A nanobody against the helical face of an ANTAR domain

How does a protein grip a surface that is both charged and greasy? The site on this ANTAR domain-containing protein from Actinomycetes is mostly helical, with long, flexible arginines lying among alanines, a phenylalanine and a leucine. Covering nonpolar groups is generally favorable, but stripping water from the charges beside them has a price.

The target sequence, possibly one domain of the full protein: MADTATIGILQERAVRHGETLSEQLQTALNSRVTIEQAKGVLAVTGGLSMNDAFTALRAYARSHNLMLGNVARALAERKLDPALLLPRRDHTS

The starting nanobody: QVQLQESGGGLVQAGGSLRLSCAASGNTDNIIERGWYRQAPGKERELVASIFSIGVIFYADSVKGRFTISRDNAKNTVYLQMNSLKPEDTAVYYCAAADYEDYDYDDYDRYEMNYWGQGTQVTVSS

Predicted structure:
């Protein structure tokens, strides 16, 4: 009973995992390039260092529960206004 | 390398308050995010609050209005003020930090933290 269904589930997971892993690797490679492009956009637009540009990207993605690569792609494709990611500078820190 | 040390955990009655501290030592020049995670027995570790080097602050919905993250750059320390504590807040609390230079683009957990403290137990009794 459970042995046959369990084997079937594991086989489906292995196939899906292999397909998903290939998809994830392609997305990761594209995301690296896109993230660097987004960092560049933020650095130029906001006068930010690359460290601060990445930090702004990460902070925005976390605050909106979004994938970092998706936010970066939206910036690179000009579908997201980079000014929305530029933090207010304050001196509390 | 960065080392993180938590303090301030303990036992408190529901409705009470605690303040956690996380002191960092080592080279923190590239730390971009510092935060607090918690893990209750049998549950996944969850982010509670974080503060970014650029001043942005994030809170989990479950703690908004009750918890406050802050930092003291002179002491290289991040605090978590926990007010109006509930039994559901019972967990091991970990401080963590992310380093810009150690970010791993190949890891799909893009919010991974690079450094972790040993954890401090917070127990909220009813």
């Amino acid at each position: 009973m459970a042995d046959t269904a369990t084997i079937g589930i594991l086989q489906e997971r292995a196939v899906r995992h292999g397909e998903t892993l290939s998809e994830q690797l392609q997305t990761a490679l594209n995301s690296r390039v896109t993230i660097e492009q987004a960092k560049g956009v933020l650095a130029v637009t906001g006068g930010l260092s690359m460290n601060d540009a990445f930090t702004a990207l990460r902070a925005y993605a976390r605050s909106h529960n979004l994938m970092l690569g998706n936010v970066a792609r939206a910036l690179a494709e000009r579908k997201l206004d980079p000014a929305l990611l530029l933090p207010r500078r304050d001196h509390t820190s | 390398q960065v080392q993180l040390q938590e303090s301030g955990g303990g036992l408190v009655q529901a409705g009470g308050s605690l303040r956690l501290s996380c002191a960092a030592s080592g080279n923190t020049d590239n730390i971009i995010e510092r935060g607090w995670y918690r893990q209750a027995p049998g549950k996944e570790r969850e982010l509670v609050a974080s503060i970014f080097s650029i001043g942005v602050i994030f809170y989990a919905d479950s703690v908004k209005g009750r918890f406050t993250i802050s930092r003291d750059n002179a002491k290289n320390t991040v605090y978590l003020q926990m007010n109006s504590l509930k039994p559901e807040d019972t967990a091991v609390y970990y401080c963590a930090a992310a380093d810009y230079e150690d970010y791993d683009y190949d890891d799909y957990d893009r919010y991974e933290m690079n450094y972790w403290g040993q954890g401090t137990q917070v127990t909220v009794s009813s």

Every verdict on binding here comes from a computed assessment of a predicted structure, with nothing measured. Residues are numbered sequentially along each chain, not by an antibody scheme. All mutations are in the nanobody, and each mutant is built on and compared with the working design, the best so far.

The first mutant combines V56S and Y100W. V56, in the CDR2 loop, rests on target A59, while Y100, in CDR3, hydrogen-bonds to target K39 and lies against K39, N51 and F54. The pair comes out behind in the prediction. Serine hardly reaches A59 and tryptophan keeps only N51, so either loss could be responsible.

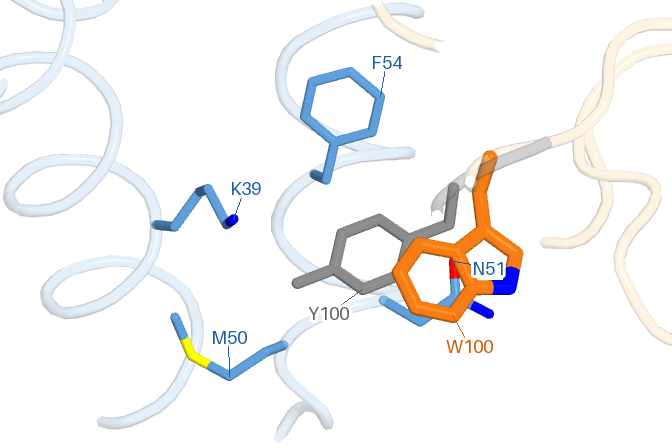
Y100W beside target K39, N51 and F54, with the old side chain gray, the new one orange and target residues blue. These views use one predicted model apiece and draw its polar contacts as dashes; the text goes by what most predictions agree on, which may be fewer bonds.

Next come I32V and R110L. I32 in CDR1 touches target F54 and T55, and R110 in CDR3 has no steady partner. The combination is predicted to be harmful. L110 gains target L68 and a backbone hydrogen bond to R58, but the shorter valine loses F54, which may outweigh those gains.

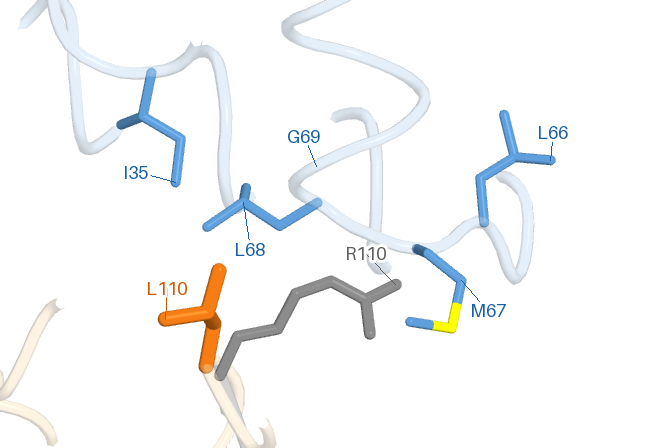
R110L near target L66, M67 and L68.

A98E, Y100E and Y111W all alter CDR3. A98 grazes target R58, and Y100 holds target K39, N51 and F54. Y111 lies on target A61 and R62, with backbone-mediated hydrogen bonds to R58, A61 and L66. The prediction puts this mutant behind. E98 forms a salt bridge with R58, but E100 nearly leaves the surface and W111 trades its hydrogen bonds for one to R62. The new charge pair apparently cannot repay losses across the loop.

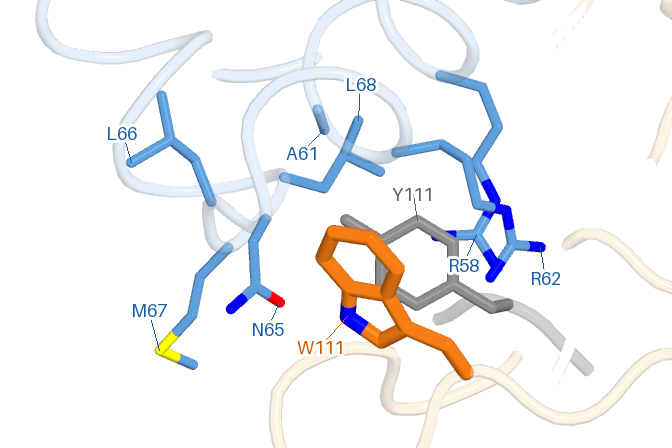
Y111W among target R58, A61, R62 and L66.

F58Y adds a hydroxyl to a CDR2 ring touching target R62 and S63, and Y103F removes one from a CDR3 ring touching target F54 and L68. Together they are predicted to be harmless, though no better, and are not adopted. Both rings keep their partners and F103 adds target I35, suggesting that the rings matter more than the hydroxyls.

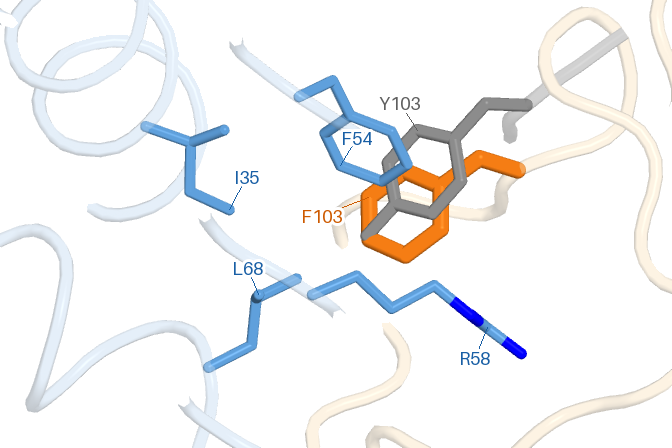
Y103F with target I35, F54 and L68.

Another mutant carries V56I at the contact with target A59, Y100D at the contact with target K39, N51 and F54, and D106N at a CDR3 position without a steady partner. It comes out behind in the prediction. I56 still meets A59 and N106 only skims the target, while D100 is left with a hydrogen bond to N51. The nanobody shifts, perhaps for want of the tyrosine.

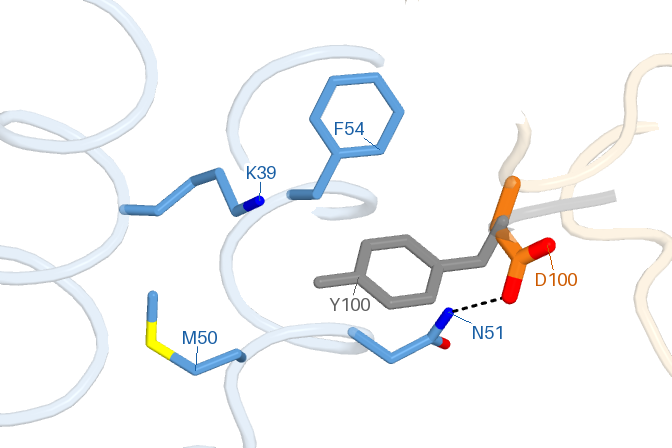
Y100D beside target K39, N51 and F54.

F52Y and A98D follow. F52 in CDR2 spans target T55, R58, A59 and R62, while A98 just reaches R58. This mutant falls far behind in the prediction. It cannot be placed reliably on the target, so there are no contacts to explain why.

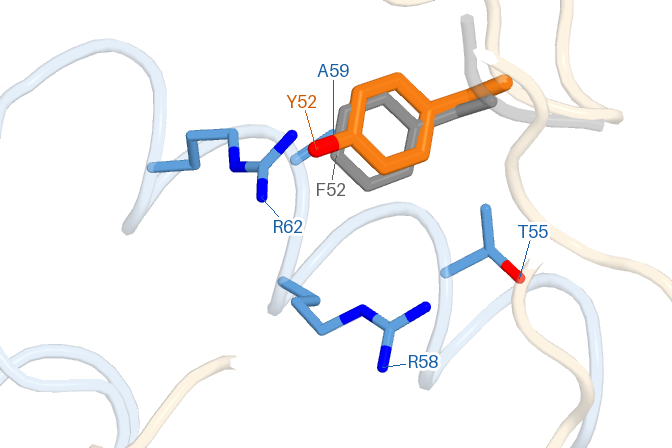
F52Y with target T55, R58, A59 and R62.

Y108D and Y111N replace CDR3 tyrosines, the first grazing target A28 and the second engaging target R58, A61, R62 and L66. The pair comes out ahead in the prediction, and both mutations enter the working design. D108 lies against target M67, while N111 contacts R58 and R62 and makes backbone hydrogen bonds to both. Smaller side chains may let this stretch of loop settle more closely.

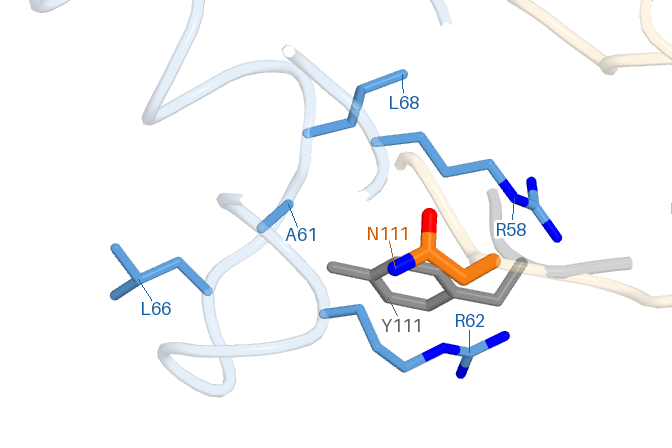
Y111N among target R58, A61 and R62.

I32N puts an amide where isoleucine now touches target F54, T55 and R58, and N111Y restores tyrosine at the contact with target R58 and R62. These changes are predicted to be harmful. N32 hydrogen-bonds to T55 but gives up its other partners, and Y111 lacks asparagine's backbone hydrogen bonds. Either loss is a plausible cause.

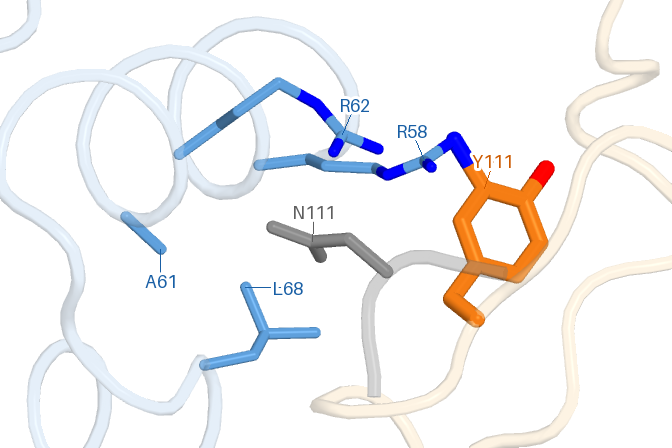
N111Y near target R58, A61 and R62.

S50K, I54Q and Y103P arrive together. In CDR2, S50 brushes target R62 and I54 nestles among target D52, T55, A56 and P87, while Y103 rests on target F54. The prediction leaves this mutant far behind, with no dependable binding geometry. Lysine near arginine, lost nonpolar contact and a proline-constrained loop are all possible causes.

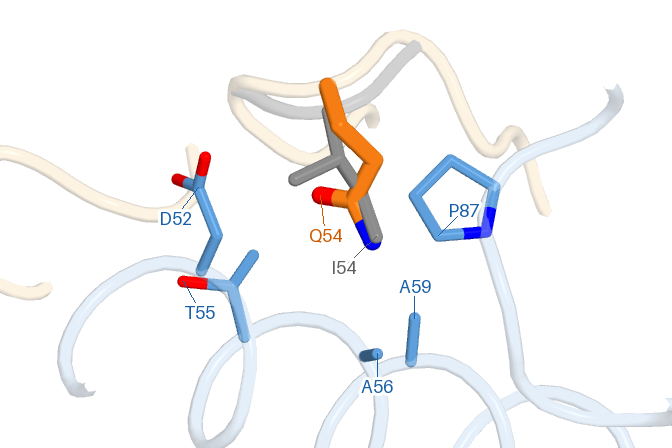
I54Q, overlaid on the earlier design's pose, with target D52, T55, A56 and P87.

S53N changes a CDR2 serine that skims target T55, and F58L replaces the ring against target R62 and S63. The result comes out behind in the prediction. N53 makes only glancing contacts and L58 keeps both partners, while the nanobody's framework exchanges L47's contact with R62 for a hydrogen bond from Y37. These contacts offer no clear explanation.

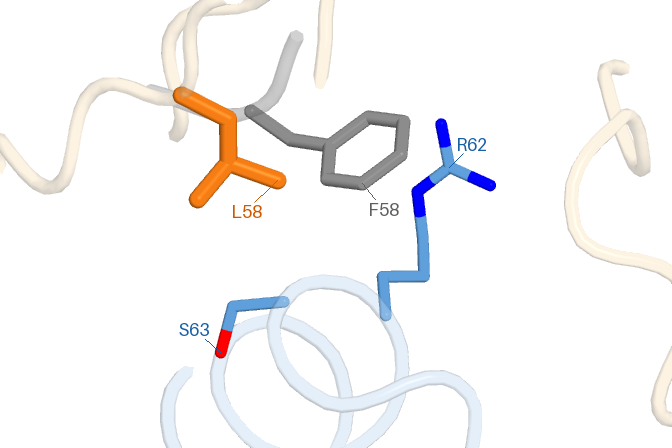
F58L beside target R62 and S63.

I54Y enlarges the side chain among target D52, T55, A56 and P87, and D108E lengthens the one on target M67. This pair is predicted to be very harmful. E108 keeps M67. Y54 hydrogen-bonds to the T55 backbone but loses D52, and the nanobody's V56 comes off target A59. The ring may be too bulky here, although its effect is not isolated.

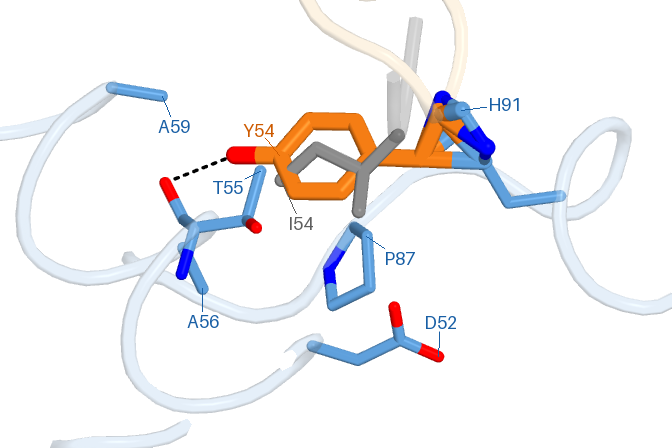
I54Y among target D52, T55, A56 and P87.

The next mutant joins E33F, V56I and N111Y. E33 in CDR1 forms salt bridges with target R58 and R62, N111 engages the same arginines, and V56 touches target A59. It lands far behind in the prediction, and no trustworthy complex emerges. Removing the arginines' countercharge is a likely contributor, though the other mutations also appear in earlier mutants that trail.

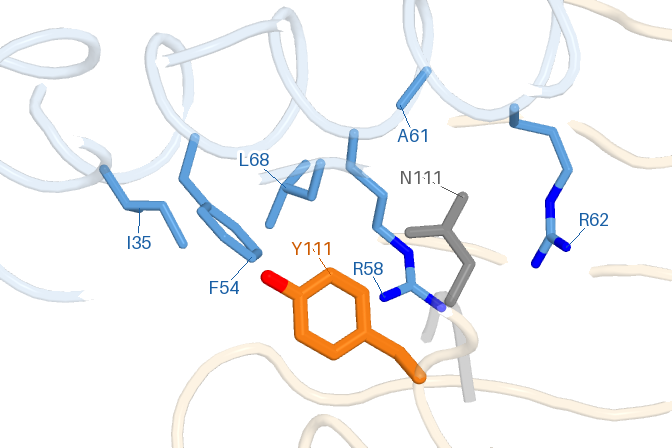
N111Y, overlaid on the earlier design's pose, with target R58, A61 and R62.

Y100D is now paired with M113I. Y100 sits on target N51 and F54, and M113 in CDR3 lightly brushes target R58 and R62. The predicted harm is large. Neither new residue makes more than a faint contact, the nanobody shifts, and its F58 and N111 lose contacts with the arginines. Both mutants containing Y100D move, which suggests that the tyrosine helps set the orientation.

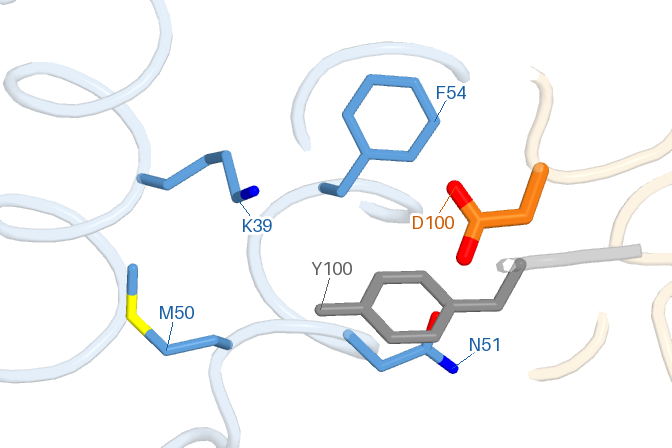
Y100D with target K39, M50, N51 and F54.

S50A and F52N change a serine at the edge of target R62 and the ring across target T55, R58, A59 and R62. In the prediction, they come out behind. A50 remains peripheral and N52 keeps only T55. New hydrogen bonds elsewhere, including from the nanobody's S53 to target D52 and T55, seem a poor substitute for the ring's broad cover.

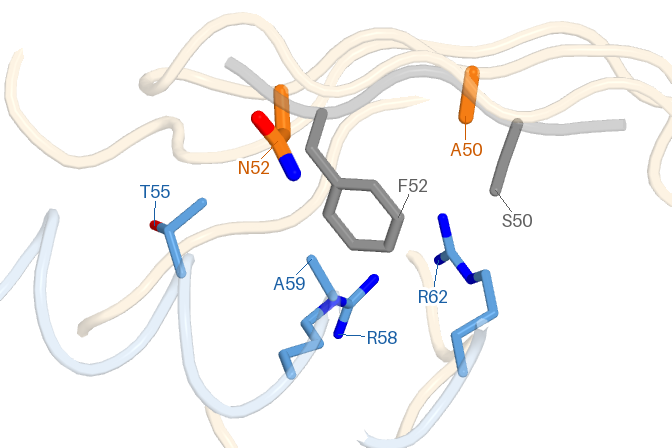
F52N and S50A near target T55, R58, A59 and R62.

F58Y, at the contact with target R62 and S63, is next combined with A98F, where alanine scarcely reaches target R58. The pair is predicted to be helpful and joins the working design. Y58 stays on R62, F98 lies against target F54 and R58, and the nanobody's Y100 regains its hydrogen bond to target K39. The new ring plausibly fills spare space, though neither mutation is tested alone.

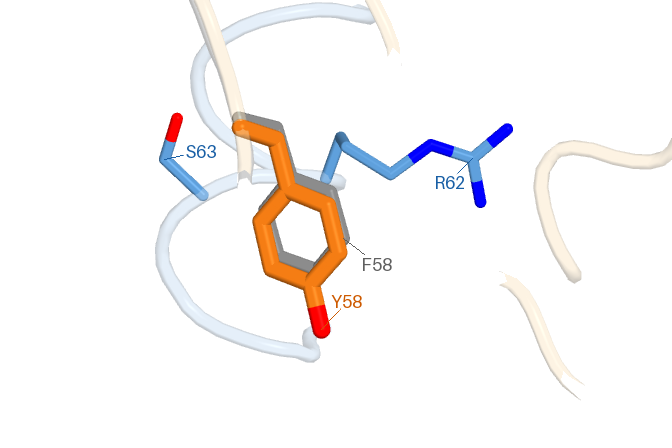
F58Y beside target R62 and S63.

V56N, Y103F and R110L alter a valine on target A59, a tyrosine on target F54 and L68, and an arginine grazing target R62. This mutant comes out ahead in the prediction, and all three are carried forward. N56 keeps A59 and F103 adds target I35. L110 lies against target R58, A61 and R62, taking over N111's backbone hydrogen bonds to the arginines, while the nanobody's D108 bonds to the target backbone at L68 and G69. Removing a positive charge beside arginines may help. However, R110L also appears in an earlier mutant that trails, so any benefit probably depends on the residues around it.

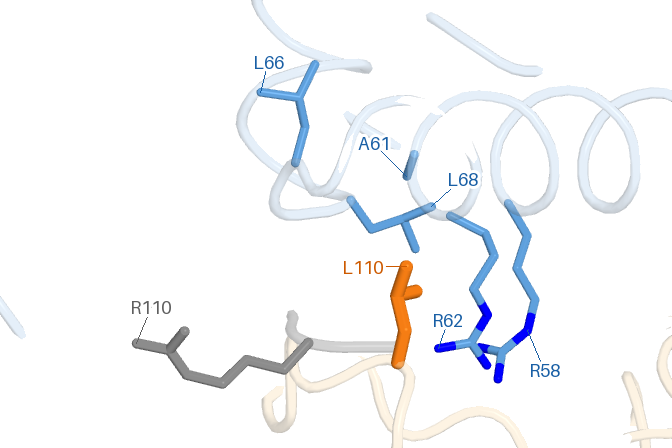
R110L among target R58, A61 and R62.

I32V trims the side chain on target F54 and T55, and D107N neutralizes a CDR3 residue with no lasting target contact. The prediction is essentially unchanged, and the working design stays. N107 remains unengaged, and this time valine keeps both partners, which may be why it is tolerated.

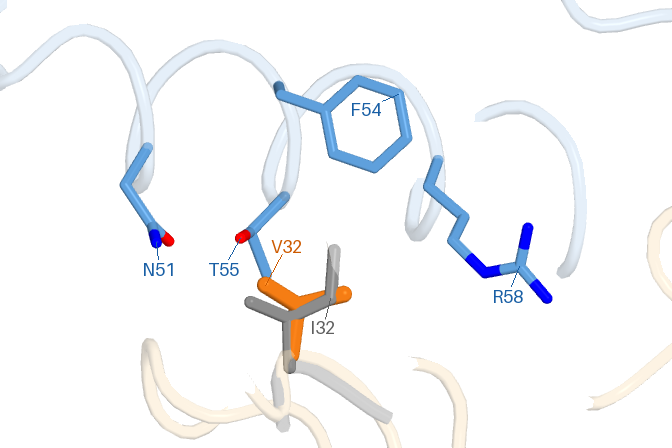
I32V beside target F54 and T55.

N30S, at a CDR1 position brushing target N51, is also tried with I32V at the contact with target F54 and T55. The mutant draws level in the prediction and is not kept. S30 stays marginal and V32 holds both partners, consistent with a nearly unaltered interface.

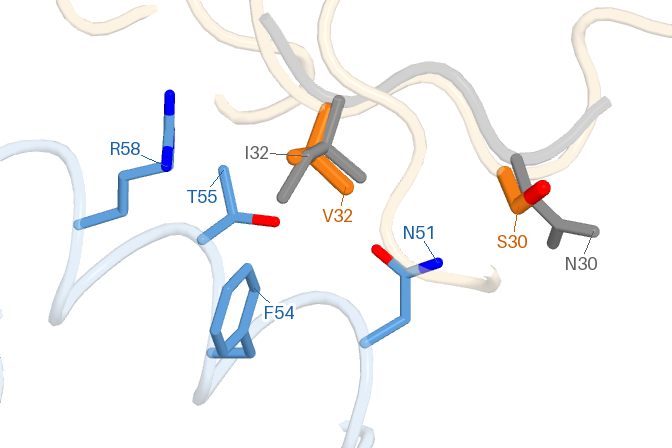
I32V and N30S near target N51, F54 and T55.

The best design overall carries V56N, F58Y, A98F, Y103F, Y108D, R110L and Y111N. It comes out far ahead of the start in the prediction, with a confidently modelled interface.

Its sequence: QVQLQESGGGLVQAGGSLRLSCAASGNTDNIIERGWYRQAPGKERELVASIFSIGNIYYADSVKGRFTISRDNAKNTVYLQMNSLKPEDTAVYYCAAFDYEDFDYDDDDLNEMNYWGQGTQVTVSS

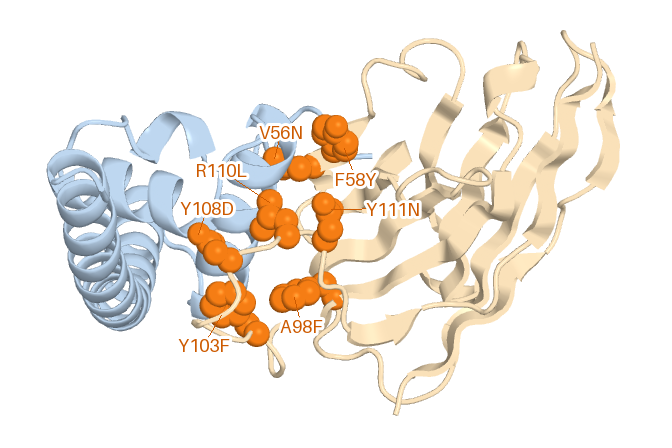
The final complex, with the target pale blue, the nanobody pale orange and side chains that differ from the start as orange spheres.

The predictions favor a binder built around target R58 and R62. On the nanobody, acidic E33 balances their charge, while aromatic F52, Y58 and F98 and aliphatic L47 and L110 lie against them, and residues 110 and 111 supply hydrogen bonds. Small polar residues at 108 and 111 do better, as a pair, than tyrosines.

Around that center, the predictions favor tyrosine at 100 for target K39, N51 and F54, and a ring at 103 for target I35, F54 and L68. The nanobody's Y105, never varied, extends the interface to target R32 and E36. Branched nonpolar side chains suit positions 32 and 54 beside target T55, while position 56 can accept asparagine.

The changes to avoid, all judged in combination with others, are replacing E33, F52 or Y100, putting an acid at 98, and placing glutamine or tyrosine at 54. On this surface, a new hydrogen bond or salt bridge is seldom predicted to pay when it comes at the cost of close, broad packing.